Engineer: The target is a HEPN domain-containing protein from Thermococcaceae, possibly just one domain of it: MKRAEVFWSAGEYMMKQGYYDIAAFNFEQAVQLRLKAILLELTGDVLKTHSIRTLLDAIGEALGRREEVRKFIREHRNDIKALEDTYVETRYEAVVYKDYDAEAIRKSAKLILDFVEEFVRKNGEHSKVANQEDEKEVSDDKELPQVSSSDKGGM

The starting design is a 73-residue minibinder: SEEDANKIVLIIIQPKRGGLYLVYILAYDKKKKDWELIEVGLKDKKEMKKLVKKVLKKYPNASLDEIQGSSLN

Folding the sequences together gives this model.
Amino acid sequence: MKRAEVFWSAGEYMMKQGYYDIAAFNFEQAVQLRLKAILLELTGDVLKTHSIRTLLDAIGEALGRREEVRKFIREHRNDIKALEDTYVETRYEAVVYKDYDAEAIRKSAKLILDFVEEFVRKNGEHSKVANQEDEKEVSDDKELPQVSSSDKGGM
Amino acid sequence: SEEDANKIVLIIIQPKRGGLYLVYILAYDKKKKDWELIEVGLKDKKEMKKLVKKVLKKYPNASLDEIQGSSLN
């Protein structure tokens, strides 16, 4: 894959090269592309929007955990707004970006990506935990002690 | 070519004042896992389109992204 990872990597490179507005553009694009990719995987469709808030809310709805997402949105509204402003500023306005502006956008973008990756992983971990519980029951240490106590007679 | 297929190319165009465009050509080498800035430059519209055409001829799968500013002059 993954188009989002390409843009993130390009953003880090442009940071090092000192092209801070282009770096911020790439970090914001990586967030949008990842959210849209997740939503496409979950629902078969993608919203035609650039709103990070709307994409997050749709992902929460698709997984039946909308309130967890809405709590995240409320707690981190400034990070989400910063990215939404970056979308406009790097595409439609002549705004001068300094290194600390681009770094702030990188941190906000990473916060959102880390949340959504963990949010999606929690559904997979619920499946893994259920599978691990089944494997744990199959490993049956409690059943094995019955077999082991056949030790096996020596105990 | 085979080496050109090993690269992921991004063309990023940023409109500037006076009908000019700042053009960035980035290439990612999949084997080295590293980026190279092939070109960055301020171009008029004709020069920008010529450069984009040249890059797309060499890298047909290059991504073209245009950043539209509110001050397109």

Where do they meet?

Analyst: The binder's strands lie against a mostly helical site. Binder I8, I12, Y24, L26, W35, L37 and V40 cover target V6, S9, A10, Y13, M14, Y19, I22 and F25. Binder S63 and D65 meet target R3 and F25, and the following loop reaches target T90, R91 and Y92. All structures and binding effects here come from computation, with nothing measured.

Engineer: What does L10D+Y28N do to the starting design?

Analyst: Predicted binding is reduced, and no reliable pose emerges. In the first strand, L10 only grazes target V6, A10 and N26; in the second, Y28 grazes target S9. Such light contacts explain little, though polar replacements may destabilize the sheet.

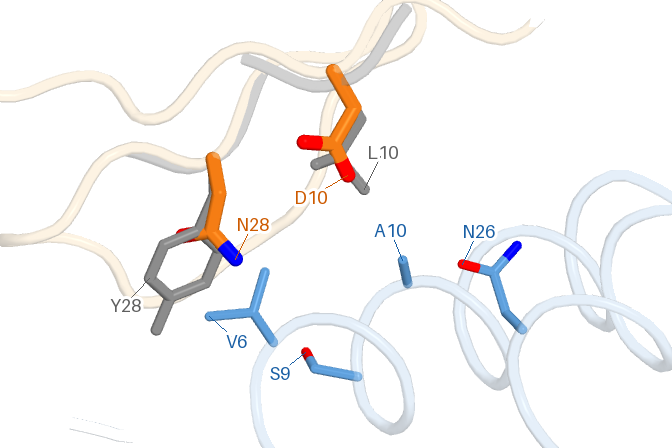
L10D+Y28N laid onto the earlier pose near target V6, S9, A10 and N26, with old side chains gray, new ones orange and target residues blue. In every panel, a dashed line is a polar contact in that particular model; a bond that most other predictions lack is treated as absent in the text.

Engineer: And L37F, in the third strand?

Analyst: It is predicted to diminish binding. L37 packs against target Y13 and hydrogen-bonds to it through the backbone. Phenylalanine also reaches target M14, Q17 and Y19, but that bond disappears, as do the backbone bonds from binder Q68 and G69 to target R91. The ring may be too bulky to preserve the fit.

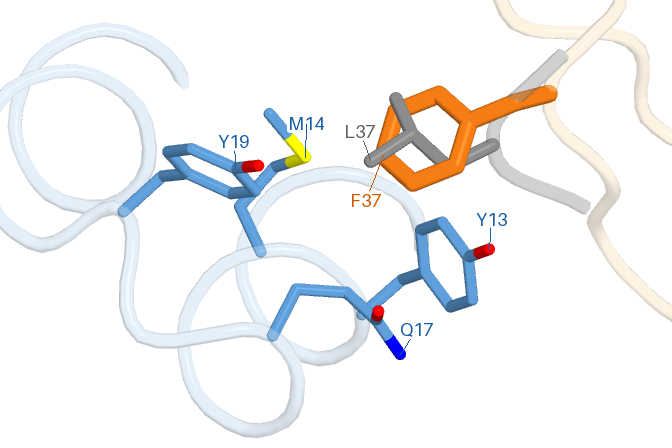
L37F beside target Y13, M14, Q17 and Y19.

Engineer: How about L26Y+Y28W?

Analyst: Predicted binding is sharply reduced, with no dependable placement. L26, in the second strand, rests on target Y13 and M14, while Y28 hardly meets the target. Both side chains grow, so crowding is plausible, but either could be responsible.

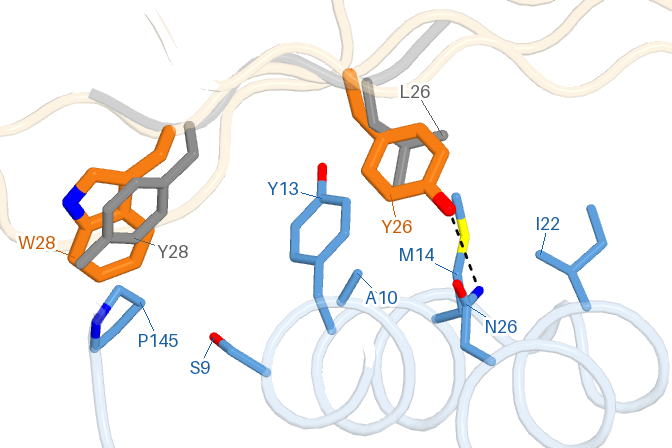
L26Y+Y28W with target S9, A10, Y13, M14, I22 and N26.

Engineer: What happens with E36D+L37N?

Analyst: Predicted binding is reduced, and the pose becomes uncertain. E36 only brushes target Y13, whereas L37 lies against it. Asparagine keeps roughly leucine's size but is polar, probably a poor match for that ring.

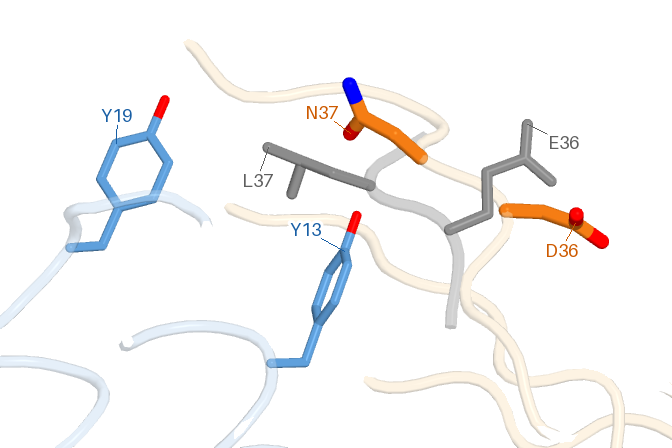
E36D+L37N laid onto the earlier pose beside target Y13 and Y19.

Engineer: And Y28K+L37N?

Analyst: This variant is predicted to diminish binding greatly, again without a trustworthy pose. It replaces the leucine on target Y13 and puts a charge where tyrosine skims target S9. Both L37N variants do worse, suggesting a preference for leucine, though neither isolates it.

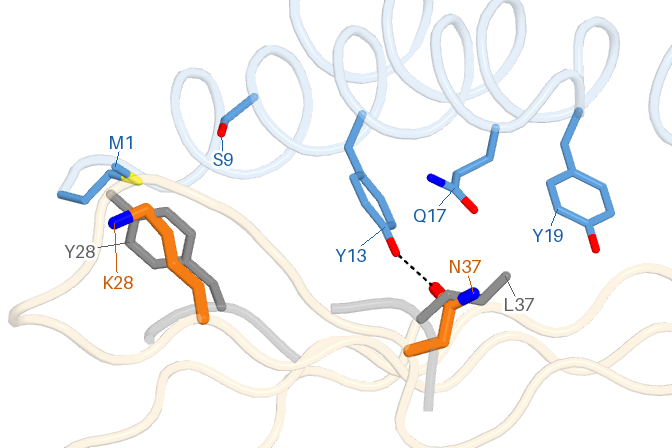
Y28K+L37N near target M1, S9, Y13, Q17 and Y19.

Engineer: What about L26N+E36Q?

Analyst: Predicted binding is severely reduced, leaving the binder's position unresolved. E36Q neutralizes a peripheral residue, while L26N puts a polar amide where leucine covers target Y13 and M14. I suspect the lost hydrophobic packing matters more.

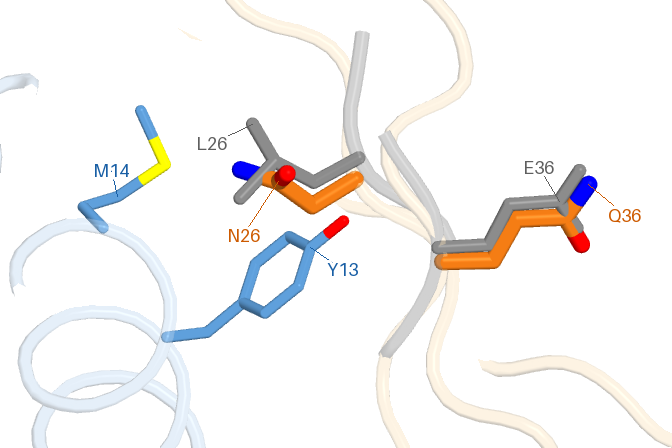
L26N+E36Q beside target Y13 and M14.

Engineer: In the loop, what does I67W+Q68N do?

Analyst: Predicted binding is reduced, and the binder shifts. I67 contacts target F25, T90 and R91; tryptophan lies against Y87 and R91 instead. Q68 bonds to the backbone of target R91 and packs on Y92, but asparagine holds no lasting contact. Binder G69 also loses its bond to R91, and binder I12 leaves target I22. The large ring may pull the loop away from F25.

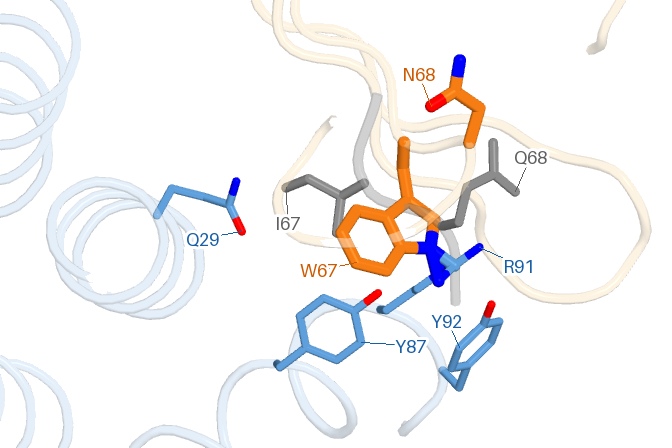
I67W+Q68N, with the old binder laid onto the new pose, near target Q29, Y87, R91 and Y92.

Engineer: And W35M+G69K?

Analyst: Predicted binding is greatly reduced, with no credible pose. W35, in the third strand, spans target V6, S9, A10 and Y13 and hydrogen-bonds to S9. Methionine lacks both the broad ring and its hydrogen-bond donor. Lysine may also restrict the loop where G69 bonds to target R91, so the cause is unclear.

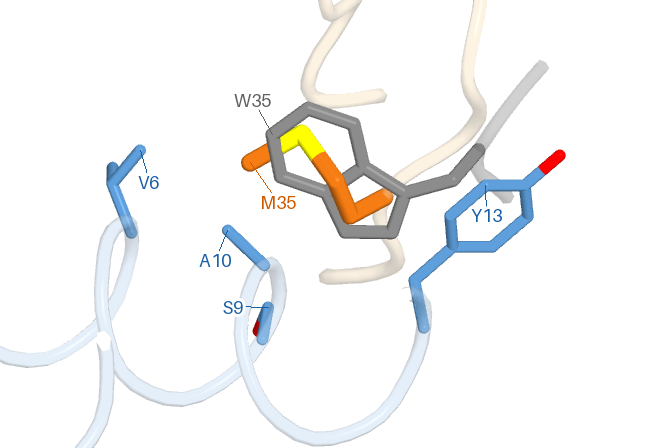
W35M against target V6, S9, A10 and Y13.

Engineer: What does D65E do in the fourth strand?

Analyst: Predicted binding is essentially unchanged. Aspartate sits against target F25; the longer glutamate instead touches F7 and forms a salt bridge with R3. That pairing may merely offset the lost contact. The starting design remains the current lead.

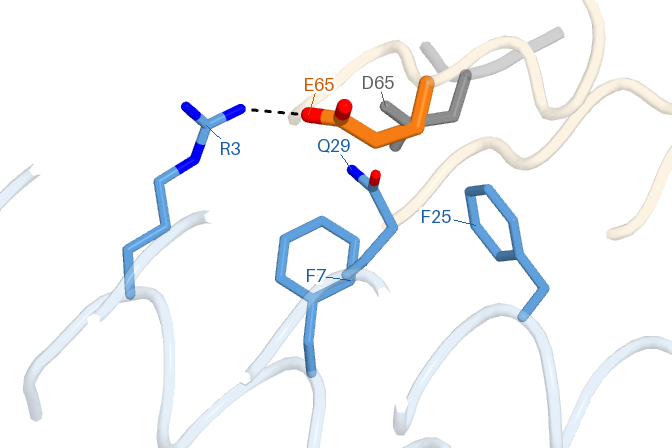
D65E among target R3, F7, F25 and Q29.

Engineer: And D65L?

Analyst: It is predicted to boost binding and becomes the current lead. Leucine keeps target F25 and adds F7 and Q29. These aromatic surroundings seem to suit a hydrocarbon better than either acid. The gain comes even though the pose shifts and binder Q68 and G69 lose their backbone bonds to target R91.

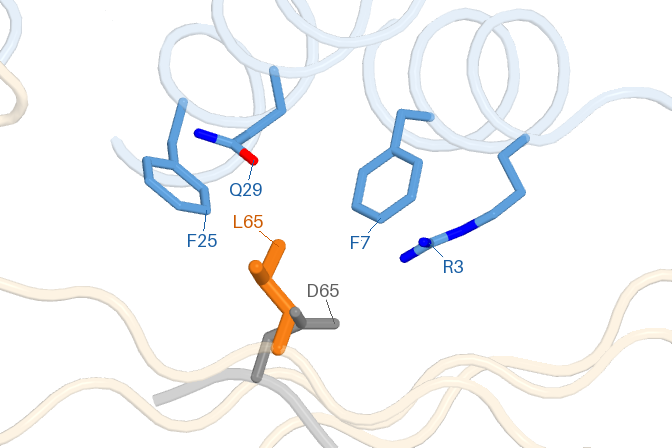
D65L among target R3, F7, F25 and Q29.

Engineer: On that background, what about Y24F+I67M?

Analyst: Predicted binding is improved, and both mutations carry forward. In the second strand, phenylalanine keeps tyrosine's contacts with target M14, Y19 and I22, so the hydroxyl looks dispensable. I67 now packs only against target F25, while methionine also reaches I22 and T90, perhaps through its flexibility. The pose moves, and binder L37 loses a contact with target Y19. Either mutation could supply the gain.

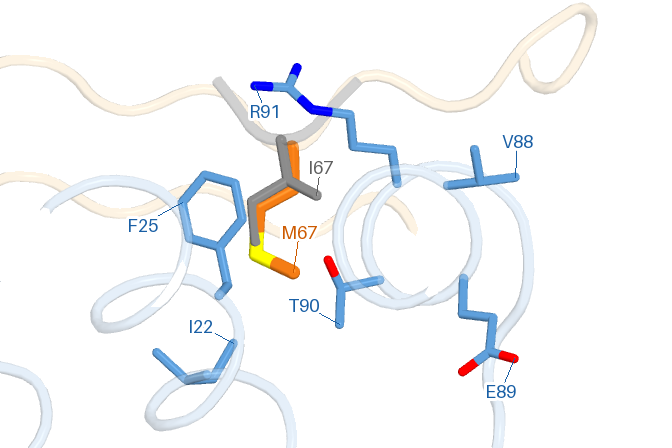
I67M with target I22, F25 and V88 through R91.

Engineer: How does S63L+E66H fare?

Analyst: This fourth-strand pair is predicted to boost binding and joins the current lead. S63 by now scarcely reaches target R3, whereas leucine packs against R3 and V6. Histidine, like E66 before it, only skims target F25. Binder L65 firms up against target Q29, while binder L10 loses target V6. The added nonpolar surface at 63 is the likelier cause, though it is not isolated.

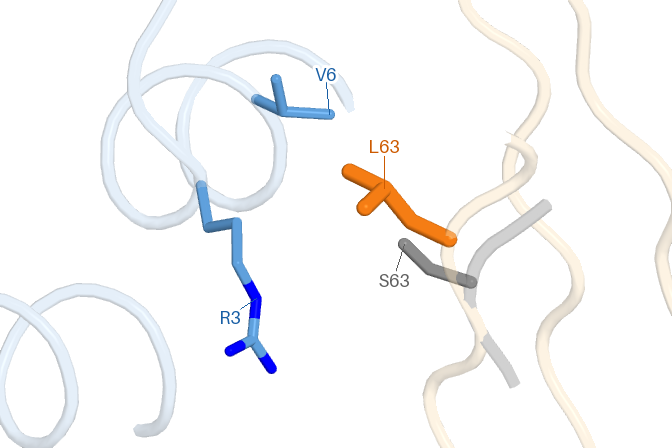
S63L beside target R3 and V6.

Engineer: What about K16R+Q68G?

Analyst: Predicted binding is improved, making this variant the current lead. In the first strand, K16 rests against target E93; arginine keeps that contact and adds a salt bridge. Q68 has only glancing contact with target Y87 and R91, while glycine makes a backbone hydrogen bond to R91. Charge pairing and a more pliable loop could both contribute.

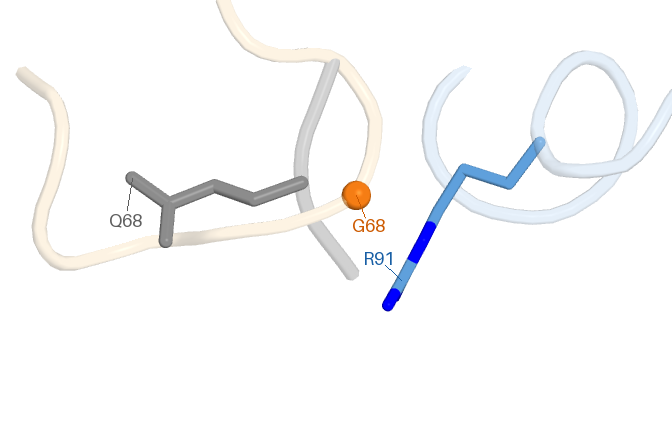
Q68G beside target R91.

Engineer: And Q14A+W35F?

Analyst: Predicted binding is reduced. Binder Q14, in the first strand, hydrogen-bonds to target D21 and the backbone of T90; alanine keeps only the packing on I22. Phenylalanine at 35 retains target S9, A10 and Y13 but gives up V6 and the hydrogen bond to S9. The pose shifts, trading other contacts: binder R16 gains a salt bridge with target D21, while binder I8 and L26 lose target V6 and M14, respectively. The gains apparently fail to compensate.

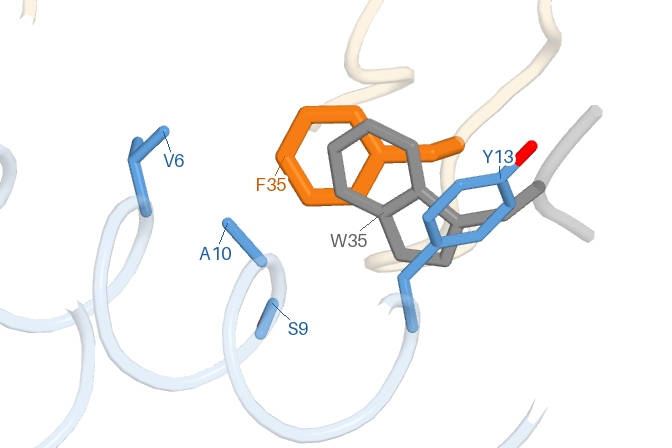
W35F against target V6, S9, A10 and Y13.

Engineer: What does F24D+V40A do?

Analyst: It is predicted to diminish binding drastically, and no convincing pose remains. V40, in the third strand, now just brushes target Y19, but F24 lies against M14, Y19 and I22. Tyrosine and phenylalanine both fit there, so a short, charged side chain in that hydrophobic patch is the likelier problem.

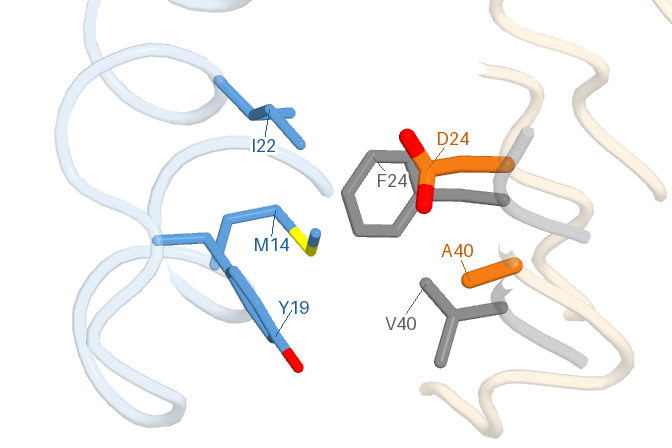
F24D+V40A near target M14, Y19 and I22.

Engineer: And L56M+L63F?

Analyst: Predicted binding is about unchanged, so neither mutation is kept. Position 56, in the second helix, has no persistent target contact with either side chain. L63 contacts target R3, V6 and F7, while phenylalanine keeps R3 and V6. The extra bulk brings no evident benefit.

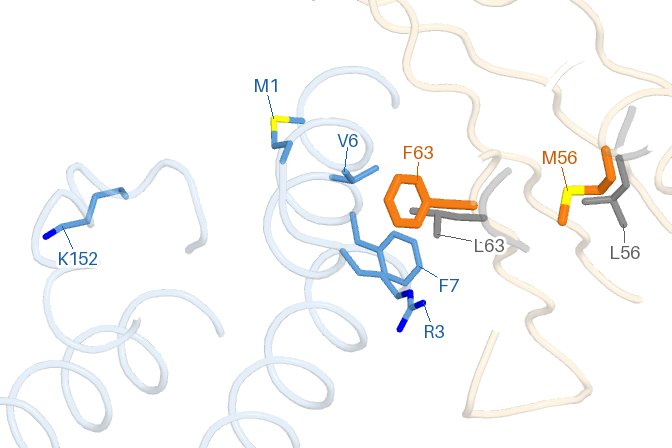
L56M+L63F with target M1, R3, V6, F7 and K152.

Engineer: Which design comes out best overall?

Analyst: The one carrying K16R+Y24F+S63L+D65L+E66H+I67M+Q68G. Its predicted binding is greatly improved over the start, and its interface is modelled with confidence: SEEDANKIVLIIIQPRRGGLYLVFILAYDKKKKDWELIEVGLKDKKEMKKLVKKVLKKYPNALLLHMGGSSLN

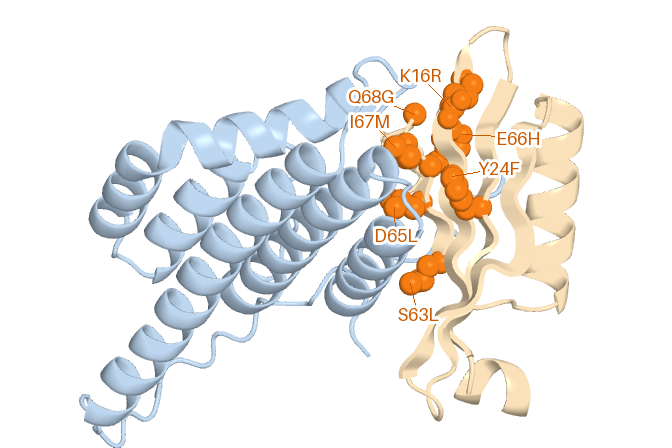
The final complex, with the target pale blue, the binder pale orange and side chains that differ from the start as orange spheres.

Engineer: So what does this target want from a binder?

Analyst: The predictions favor a hydrophobic sheet face: an aromatic at binder 24 against target M14, Y19 and I22, leucines at 26 and 37 on target Y13, and tryptophan at 35 beside target S9. Binder 63, 65 and 67 suit leucine, leucine and methionine, covering target V6, F7 and F25, with the clearest evidence at 65. Polar contacts complete the interface: binder Q14 with target D21 and T90, binder R16 with target E93, and the backbone around binder G68 with target R91.

The predictions disfavor polar replacements at binder 24, 26 and 37, larger rings at 26, 37 and 67, and smaller side chains at 14 and 35. Apart from L37F, those warnings come from paired mutations, so they are less certain for any single position.